Fitting a nanobody to a hydrophobic patch ringed with charges

A hydrophobic patch surrounded by charged side chains poses a chemical problem. A binder has to cover the greasy surface, yet any charge it strips of water along the way needs a new polar partner. This largely helical site, on a dienelactone hydrolase domain-containing protein from an Acidobacteriota bacterium, posed that problem to a 113-residue nanobody.

Target sequence: MLSYKSQDKNIGVVVYEPQRSGTFPALLVIHGSSGPVSSFVGAYAQQLANLAYVVFFVRYFDATGTIWASISGIRTDFITWLVTLADAVTFVERHPKVDPRRIGMLGVSLGGYLSLSLASKDRRITAVASLMAGMPPEIVAETTYMPPTLLLHGEADATVPISEALVVESLLKRLGTKHELKIYPDRDIASRVWRKWTLLREHCVF

Starting nanobody: DVQLVESGGGLVQPGGSLRLSCAASESINENYYEAWYRQGPGEQRELVAVIFSGGIKDYADSVKGRFTISRDNAKNMVYLLMSNLRPEDTAVYYCNRRSGGPWGQGTQVTVSS

The predicted pose of the binder on its target:
């Protein structure tokens, strides 16, 4: 496991590389509020690397010492995690196998909020995919730019209502951003996302 | 190494205003984000404001509506305009511009009647 420094903290990163020489697009994988151990997104990191991405599973909770993020903890720490992830992009763009012009983010739940939010703020992120997430309203209100965006959401999600994704889609339409919203009838979309990986690749303009 | 010089702190009454400045000792060719942090007595350093490369700003909940971060790219300067100051804003304030970069000495802000 590698690490980088952000805000006086060492942030752990698990890196999965293609076995061959060359430069490749990078994908930062951003876990949800239950942390890196419980996140189902981390389980697919090796499969993503097999598709010729350099995959970075970022343990951004290390910045705050968080194990499981509560709603109040999320409100307190969100800006700290945005800076942590901006520092992750800096770490990623310097990796010898990474093409710095092709850096994408894939986030789940809290990680989706963070990924969409950072993508609106940091032009080095060239594509973003979000599972079961949205954007804070204050960030939506000030956003004037988004890279190509893929939104995936379960229709019956009680924790993150589908309206969260619909607000982001409305923003993307207003900005003229290349995007797609995929709505699934159940809550277990993780396995469907990985089977649809070709769609994410094409949508993110790698 | 890039040296960061914070200035503009001082003693102010509650409800007062201050503008903090951050200068880098060398020209920086890359801008990722610019941020202000603060550290009260016996506390850990906490992020209070950030301005990202696209110009988008974000703030800690405790300072929203009272603090404004800005920058002057031509001068490599970052500012923090602090309004309606409260005693709990008393701290040493620091700026930072990138992952792993050095911290400056900071500038003391004291809010007291």
């Amino acid at each position: 496991m590698l690490s980088y420094k952000s805000q006086d903290k060492n942030i752990g990163v698990v890196v999965y590389e293609p076995q061959r020489s060359g430069t490749f697009p990078a994908l930062l994988v951003i876990h949800g509020s239950s942390g890196p151990v419980s996140s189902f997104v981390g389980a697919y990191a090796q499969q993503l690397a097999n598709l010729a991405y350099v995959v970075f599973f970022v343990r951004y909770f290390d910045a705050t010492g968080t194990i499981w993020a509560s709603i109040s903890g999320i409100r307190t720490d969100f800006i700290t995690w945005l800076v942590t992830l901006a520092d992750a992009v800096t770490f990623v763009e310097r990796h010898p196998k990474v093409d710095p012009r092709r850096i994408g983010m894939l986030g789940v739940s809290l990680g989706g909020y963070l990924s969409l939010s950072l993508a609106s703020k940091d032009r080095r992120i060239t594509a973003v995919a979000s599972l079961m997430a949205g954007m804070p309203p204050e960030i939506v209100a000030e956003t004037t730019y988004m890279p190509p965006t893929l939104l995936l959401h379960g229709e019956a999600d009680a924790t993150v209502p589908i309206s969260e994704a619909l607000v982001v889609e409305s923003l993307l339409k207003r900005l003229g951003t290349k995007h797609e919203l995929k709505i699934y009838p159940d809550r277990d979309i993780a396995s469907r996302v990985w089977r649809k990986w070709t769609l994410l690749r094409e949508h993110c303009v790698f | 190494d890039v040296q960061l010089v914070e200035s503009g702190g001082g003693l102010v009454q509650p409800g007062g205003s201050l503008r903090l400045s951050c200068a880098a000792s060398e020209s920086i060719n890359e801008n990722y984000y610019e941020a202000w942090y603060r550290q009260g007595p016996g506390e850990q350093r906490e992020l209070v404001a950030v301005i990202f490369s696209g110009g988008i700003k974000d703030y800690a909940d405790s300072v929203k509506g009272r603090f404004t971060i800005s920058r002057d790219n031509a001068k490599n300067m970052v500012y923090l305009l602090m309004s309606n100051l409260r005693p709990e804003d008393t701290a040493v304030y620091y700026c930072n511009r990138r992952s792993g970069g050095p911290w400056g000495q900071g500038t003391q802000v004291t809010v007291s009647s």

All structures and binding effects here were computed, and none was tested experimentally. Residues are numbered sequentially along each chain, without an antibody numbering scheme.

In the starting model, the nanobody's Y33, L47 and V50 covered the target's I79, V83 and A86, while its three binding loops, CDR1 to CDR3, reached charged residues nearby. Each design mutated the best nanobody so far, called the reference.

The first design changed F to G at position 52 in CDR2 and S to A at position 99 in CDR3. The phenylalanine had rested against the target's L118 and K121, and the serine had hydrogen bonded to the target's D87 and K5 backbone. Here the mutations sharply lowered predicted binding. The model found no reliable bound arrangement. Removing the ring plausibly cost hydrophobic packing, but neither mutation was tried alone.

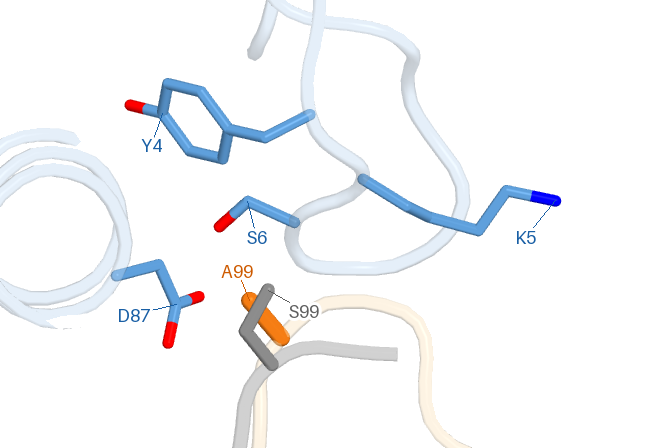
S to A at position 99, overlaid on the earlier pose, with the old side chain gray, the new one orange and target residues Y4, K5, S6 and D87 blue. Dashes in these pictures mark polar contacts in a single prediction; a bond that most other predictions lack is treated as absent in the text.

The next design changed S to K at position 53 and K to Y at position 57, both in CDR2. The serine had grazed the target's K121, D122 and R123, while the lysine had no stable partner. This nanobody was predicted to bind far more weakly than the reference. K53 only brushed the target's K121, Y57 brushed K121 and E142, and the nanobody's Y32 lost its hydrogen bond to the target's E93. A long cation at 53 may have been unwelcome beside basic target residues.

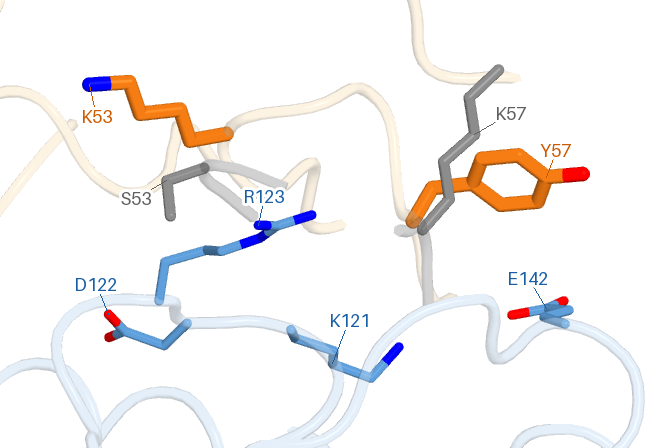
S to K at position 53 and K to Y at position 57, with target residues K121, D122, R123 and E142.

In CDR1 came Y to I at position 33. The tyrosine had lain across the target's V83, A86 and D87 and hydrogen bonded to D87. Modelled binding was far worse than that of the reference, with no dependable pose. Isoleucine is hydrophobic too, but probably could not replace the broad ring and its polar tip.

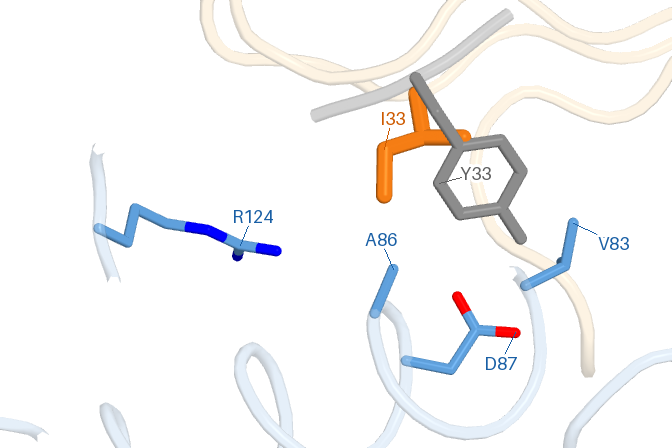
Y to I at position 33, with target residues V83, A86, D87 and R124.

Another design paired Y to T at position 32 in CDR1 with I to K at position 56 in CDR2. The tyrosine had hydrogen bonded to the target's E93 and leaned on R124, and the isoleucine had contacted the target's K121. The pair was predicted to weaken binding. T32 held no lasting contact, whereas K56 stayed against the target's K121 and added a hydrogen bond to T144. That gain may not have repaid the packing lost at 32.

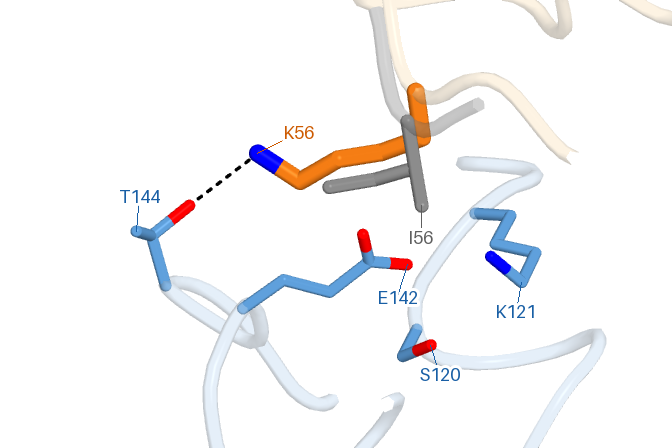
I to K at position 56, with target residues S120, K121, E142 and T144.

Next, S to R at position 53 replaced the serine that skimmed the target's K121, D122 and R123. Relative to the reference, predicted affinity fell steeply. The arginine found no consistent partner. Together with the earlier lysine design, this suggested that a bulky positive side chain suited the spot poorly, whether through size or charge.

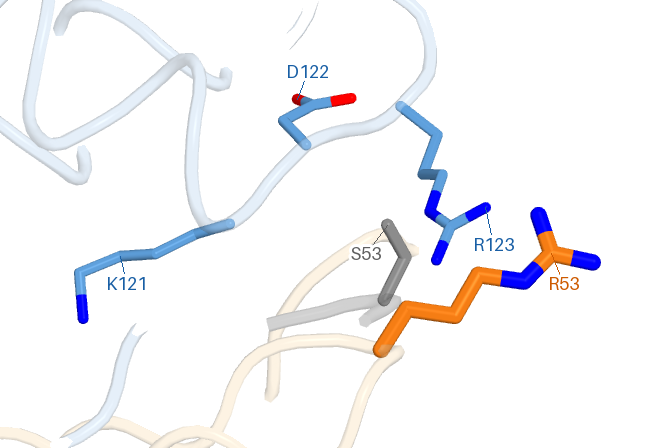
S to R at position 53, with target residues K121, D122 and R123.

In CDR3, S to F at position 99 was combined with G to A at position 100. The serine had bonded to the target's D87 and K5 backbone, while the glycine had no regular contact. Here the mutations greatly reduced computed binding. F99 lay against the target's T90 and R94 instead, and A100 grazed Q7 and D8. The added bulk or the loss of glycine's flexibility could have disturbed the loop.

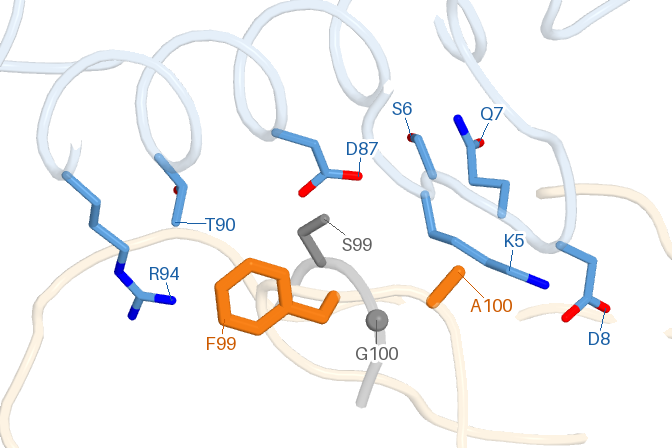
S to F at position 99 and G to A at position 100, with target residues including K5, Q7, D8, D87, T90 and R94.

The following design joined Y to I at position 33 with S to W at position 99. Both original residues had engaged the target's D87, with the tyrosine also covering V83 and A86 and the serine reaching K5. This nanobody was expected to bind much more weakly than the reference, and it could not be placed with confidence. Since I33 alone had been very damaging, the result said little about the tryptophan.

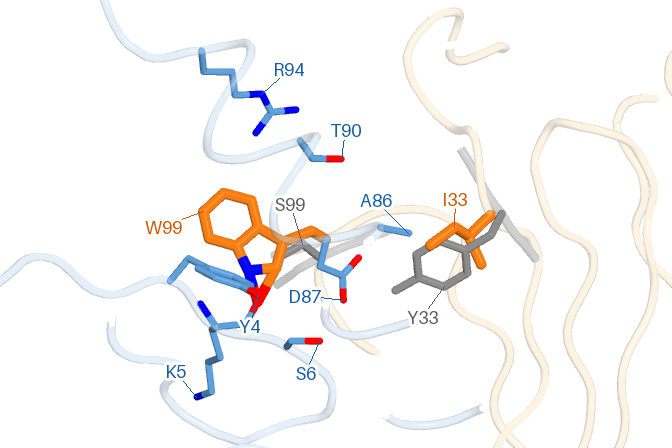
Y to I at position 33 and S to W at position 99, with target residues including K5, A86, D87, T90 and R94.

Then came Y to I at position 32 with G to N at position 54 in CDR2. The tyrosine had contacted the target's E93 and R124, and the glycine had no steady partner. Predicted binding was better than that of the reference, and both mutations were carried forward. I32 kept the packing against the target's R124 without the E93 hydrogen bond. N54 hydrogen bonded to the target's S120 backbone and rested on K121. A neutral amide can pair with backbone without adding charge, a plausible benefit, though the two mutations' contributions were not separated.

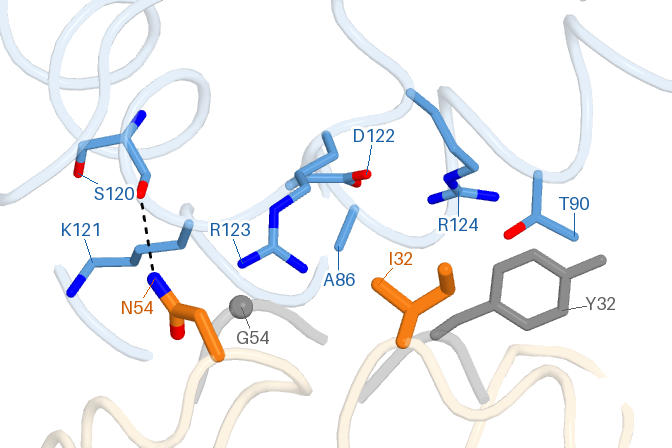
Y to I at position 32 and G to N at position 54, with target residues including S120, K121 and R124.

On this new reference, I to R at position 32 replaced the side chain lying against the target's R124. The mutation was predicted to weaken binding. R32 made no persistent contact, perhaps because the two arginines repelled each other. Tyrosine and isoleucine had both offered a sizeable uncharged surface, which threonine and arginine did not match.

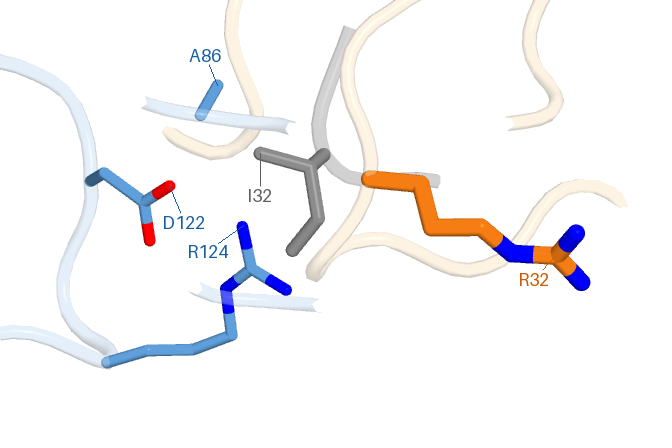
I to R at position 32, with target residues A86, D122 and R124.

The next design changed F to L at position 52 and S to T at position 99. The phenylalanine had contacted the target's L118 and K121, and in this reference the serine simply lay against D87. Against that baseline, modelled affinity dropped heavily, and no trustworthy pose emerged. Leucine lacks a flat ring and threonine adds a branch near the backbone, so either could have spoiled the fit.

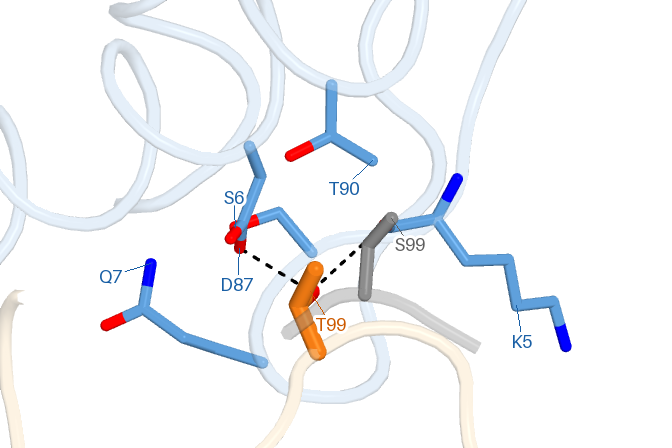
S to T at position 99, with target residues K5, S6, Q7, D87 and T90.

Y to L at position 33 was then tried with Y to T at position 59 in CDR2. The first tyrosine had spanned the target's V83, A86 and D87, while the second only brushed I79. Here the mutations severely lowered predicted binding and left the pose uncertain. Leucine probably shared isoleucine's shortcomings at 33, although T59 may have contributed.

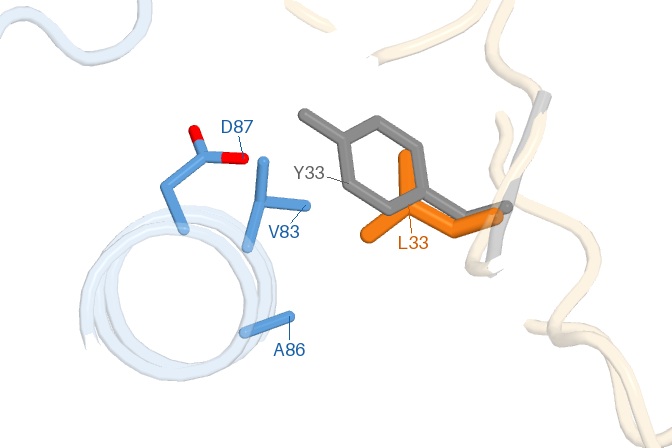
Y to L at position 33, with target residues V83, A86 and D87.

Another combination was Y to I at position 33 with V to M at position 50 in CDR2. The valine had sat on the target's I79 and V83, beside the tyrosine's footprint on V83, A86 and D87. This nanobody was computed to bind far more weakly than the reference, again without a convincing pose. Methionine did not rescue I33, and its own effect remained unknown.

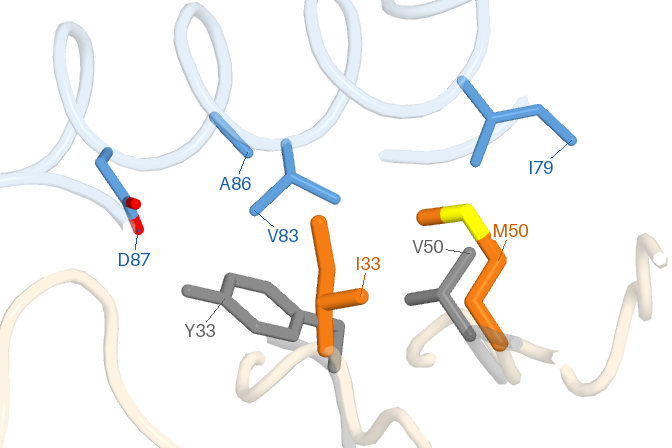
Y to I at position 33 and V to M at position 50, with target residues I79, V83, A86 and D87.

In CDR3, R to D at position 98 reversed the charge of a residue with no stable target contact. Predicted binding was roughly on par with that of the reference, which was retained. D98 lightly touched the target's D87, and the nanobody's S99 lost its packing there. Position 98 seemed peripheral enough to tolerate either charge.

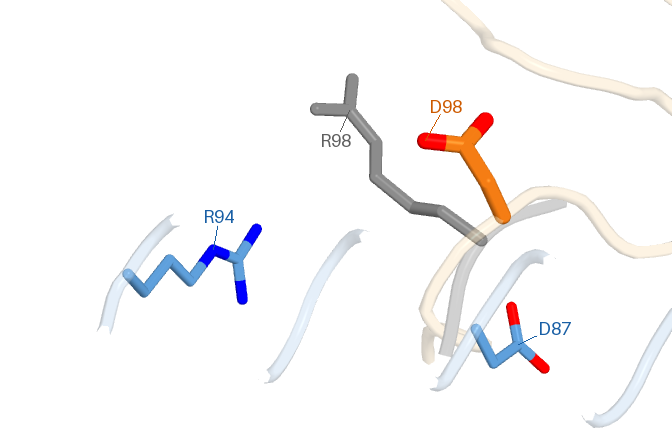
R to D at position 98, with target residues D87 and R94.

In CDR1, E to G at position 30 removed a side chain that also had no stable target contact. The mutation was predicted to strengthen binding, and this design became the reference. Glycine had no steady partner either, so contacts did not explain the gain. Altered loop flexibility or overall charge might have played a part.

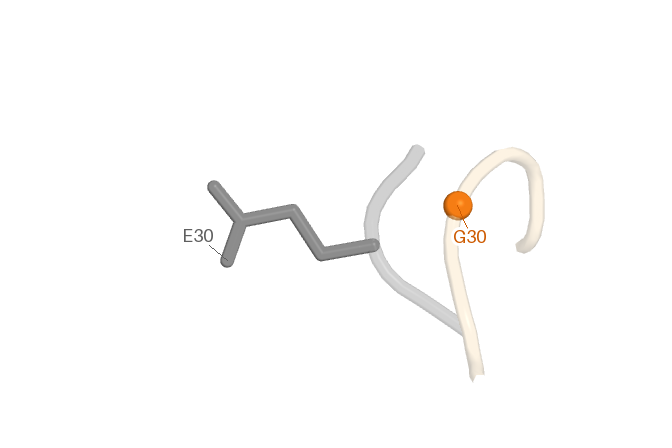
E to G at position 30, with no target residue near enough to draw.

The next design combined I to L at position 56 with R to D at position 98. In this reference, the isoleucine lay against the target's K121 and E142, and the arginine grazed D87. Relative to that baseline, predicted affinity rose, and both mutations were kept. L56 and D98 touched the same partners as before, while the nanobody's S99 lost its packing on the target's D87 and its hydrogen bond to the K5 backbone. Leucine may have fitted better along the carbon stems of K121 and E142. D98 alone had been about neutral, but on an earlier reference, so the credit remained uncertain.

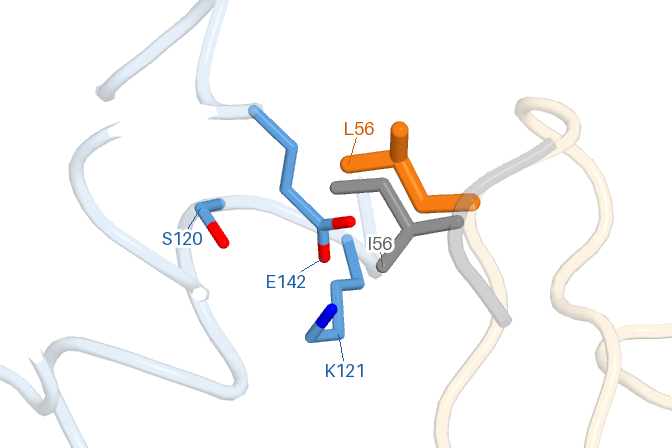
I to L at position 56, with target residues S120, K121 and E142.

K to T at position 57 then shortened a side chain that skimmed the target's K121 and E142. Here the mutation kept computed binding about steady and was not adopted. Threonine made the same glancing contacts, suggesting that the lysine's length and charge mattered little.

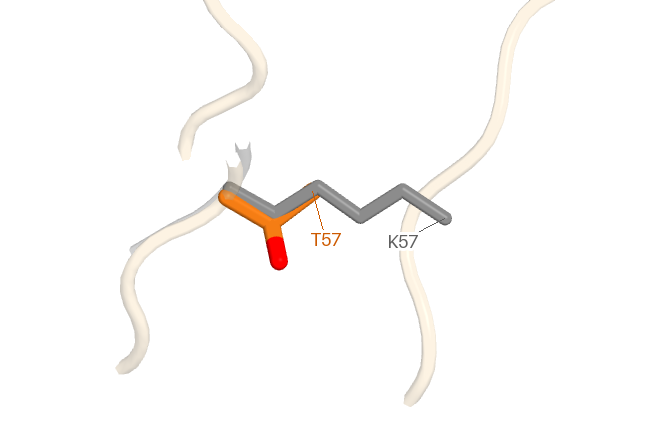
K to T at position 57, with no target residue close enough to show.

Y to K at position 33 replaced the ring that covered the target's V83 and A86 and hydrogen bonded to D87. This nanobody was predicted to bind far more weakly than the reference. K33 still contacted V83 and A86 and formed a salt bridge with D87, and the nanobody's S99 regained its packing on that aspartate. A flexible lysine is costly to immobilize and pull out of water, which may be why even a salt bridge could not make up for the tyrosine.

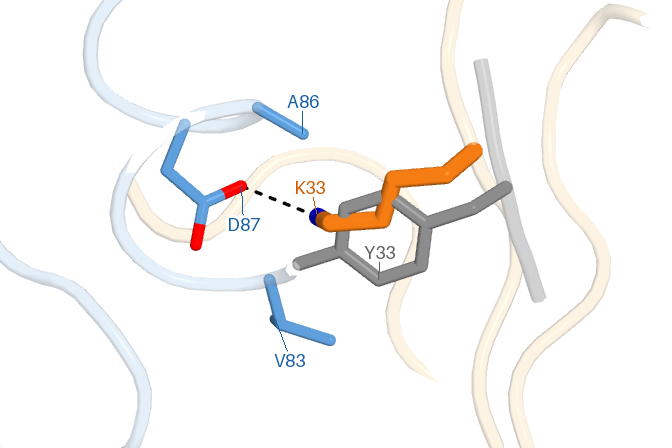
Y to K at position 33, with target residues V83, A86 and D87.

The best design overall carried E to G at position 30, Y to I at position 32, G to N at position 54, I to L at position 56 and R to D at position 98. Its predicted binding was far better than the starting nanobody's, and its interface was modelled with confidence.

Final nanobody: DVQLVESGGGLVQPGGSLRLSCAASESINGNIYEAWYRQGPGEQRELVAVIFSNGLKDYADSVKGRFTISRDNAKNMVYLLMSNLRPEDTAVYYCNRDSGGPWGQGTQVTVSS

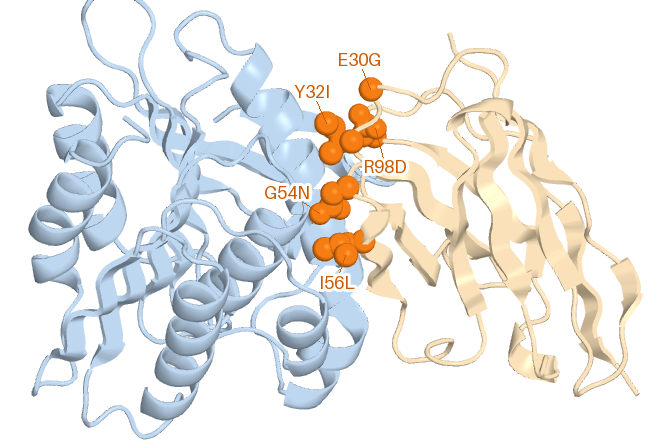
The whole final complex, with the target pale blue, the nanobody pale orange and side chains that differ from the start as orange spheres.

For this target, the predictions favored a binder built around tyrosine at 33, with its ring over the target's V83 and A86 and a hydrogen bond to D87. The nanobody's L47 and V50 extended that hydrophobic cover to the target's I79, and its F52 lay on the target's L118 and K121. Keeping F52 and the small S99 looked safest, although each was only ever mutated alongside another residue, and the serine's own contacts appeared dispensable.

At the charged rim, the predictions favored isoleucine at 32 against the target's R124, asparagine at 54 bonding to the S120 backbone, and leucine at 56 along K121 and E142, with glycine at 30 off the interface. Polar contacts completed the final model: the nanobody's D58 and K64 formed salt bridges with the target's K121 and E138, respectively, and its W103 hydrogen bonded to the target's D8. Threonine at 57 and either charge at 98 were tolerated. The predictions argued against long positive side chains at 32 and 53, near the target's basic residues, and against trading the tyrosine at 33 for an aliphatic side chain or a lysine.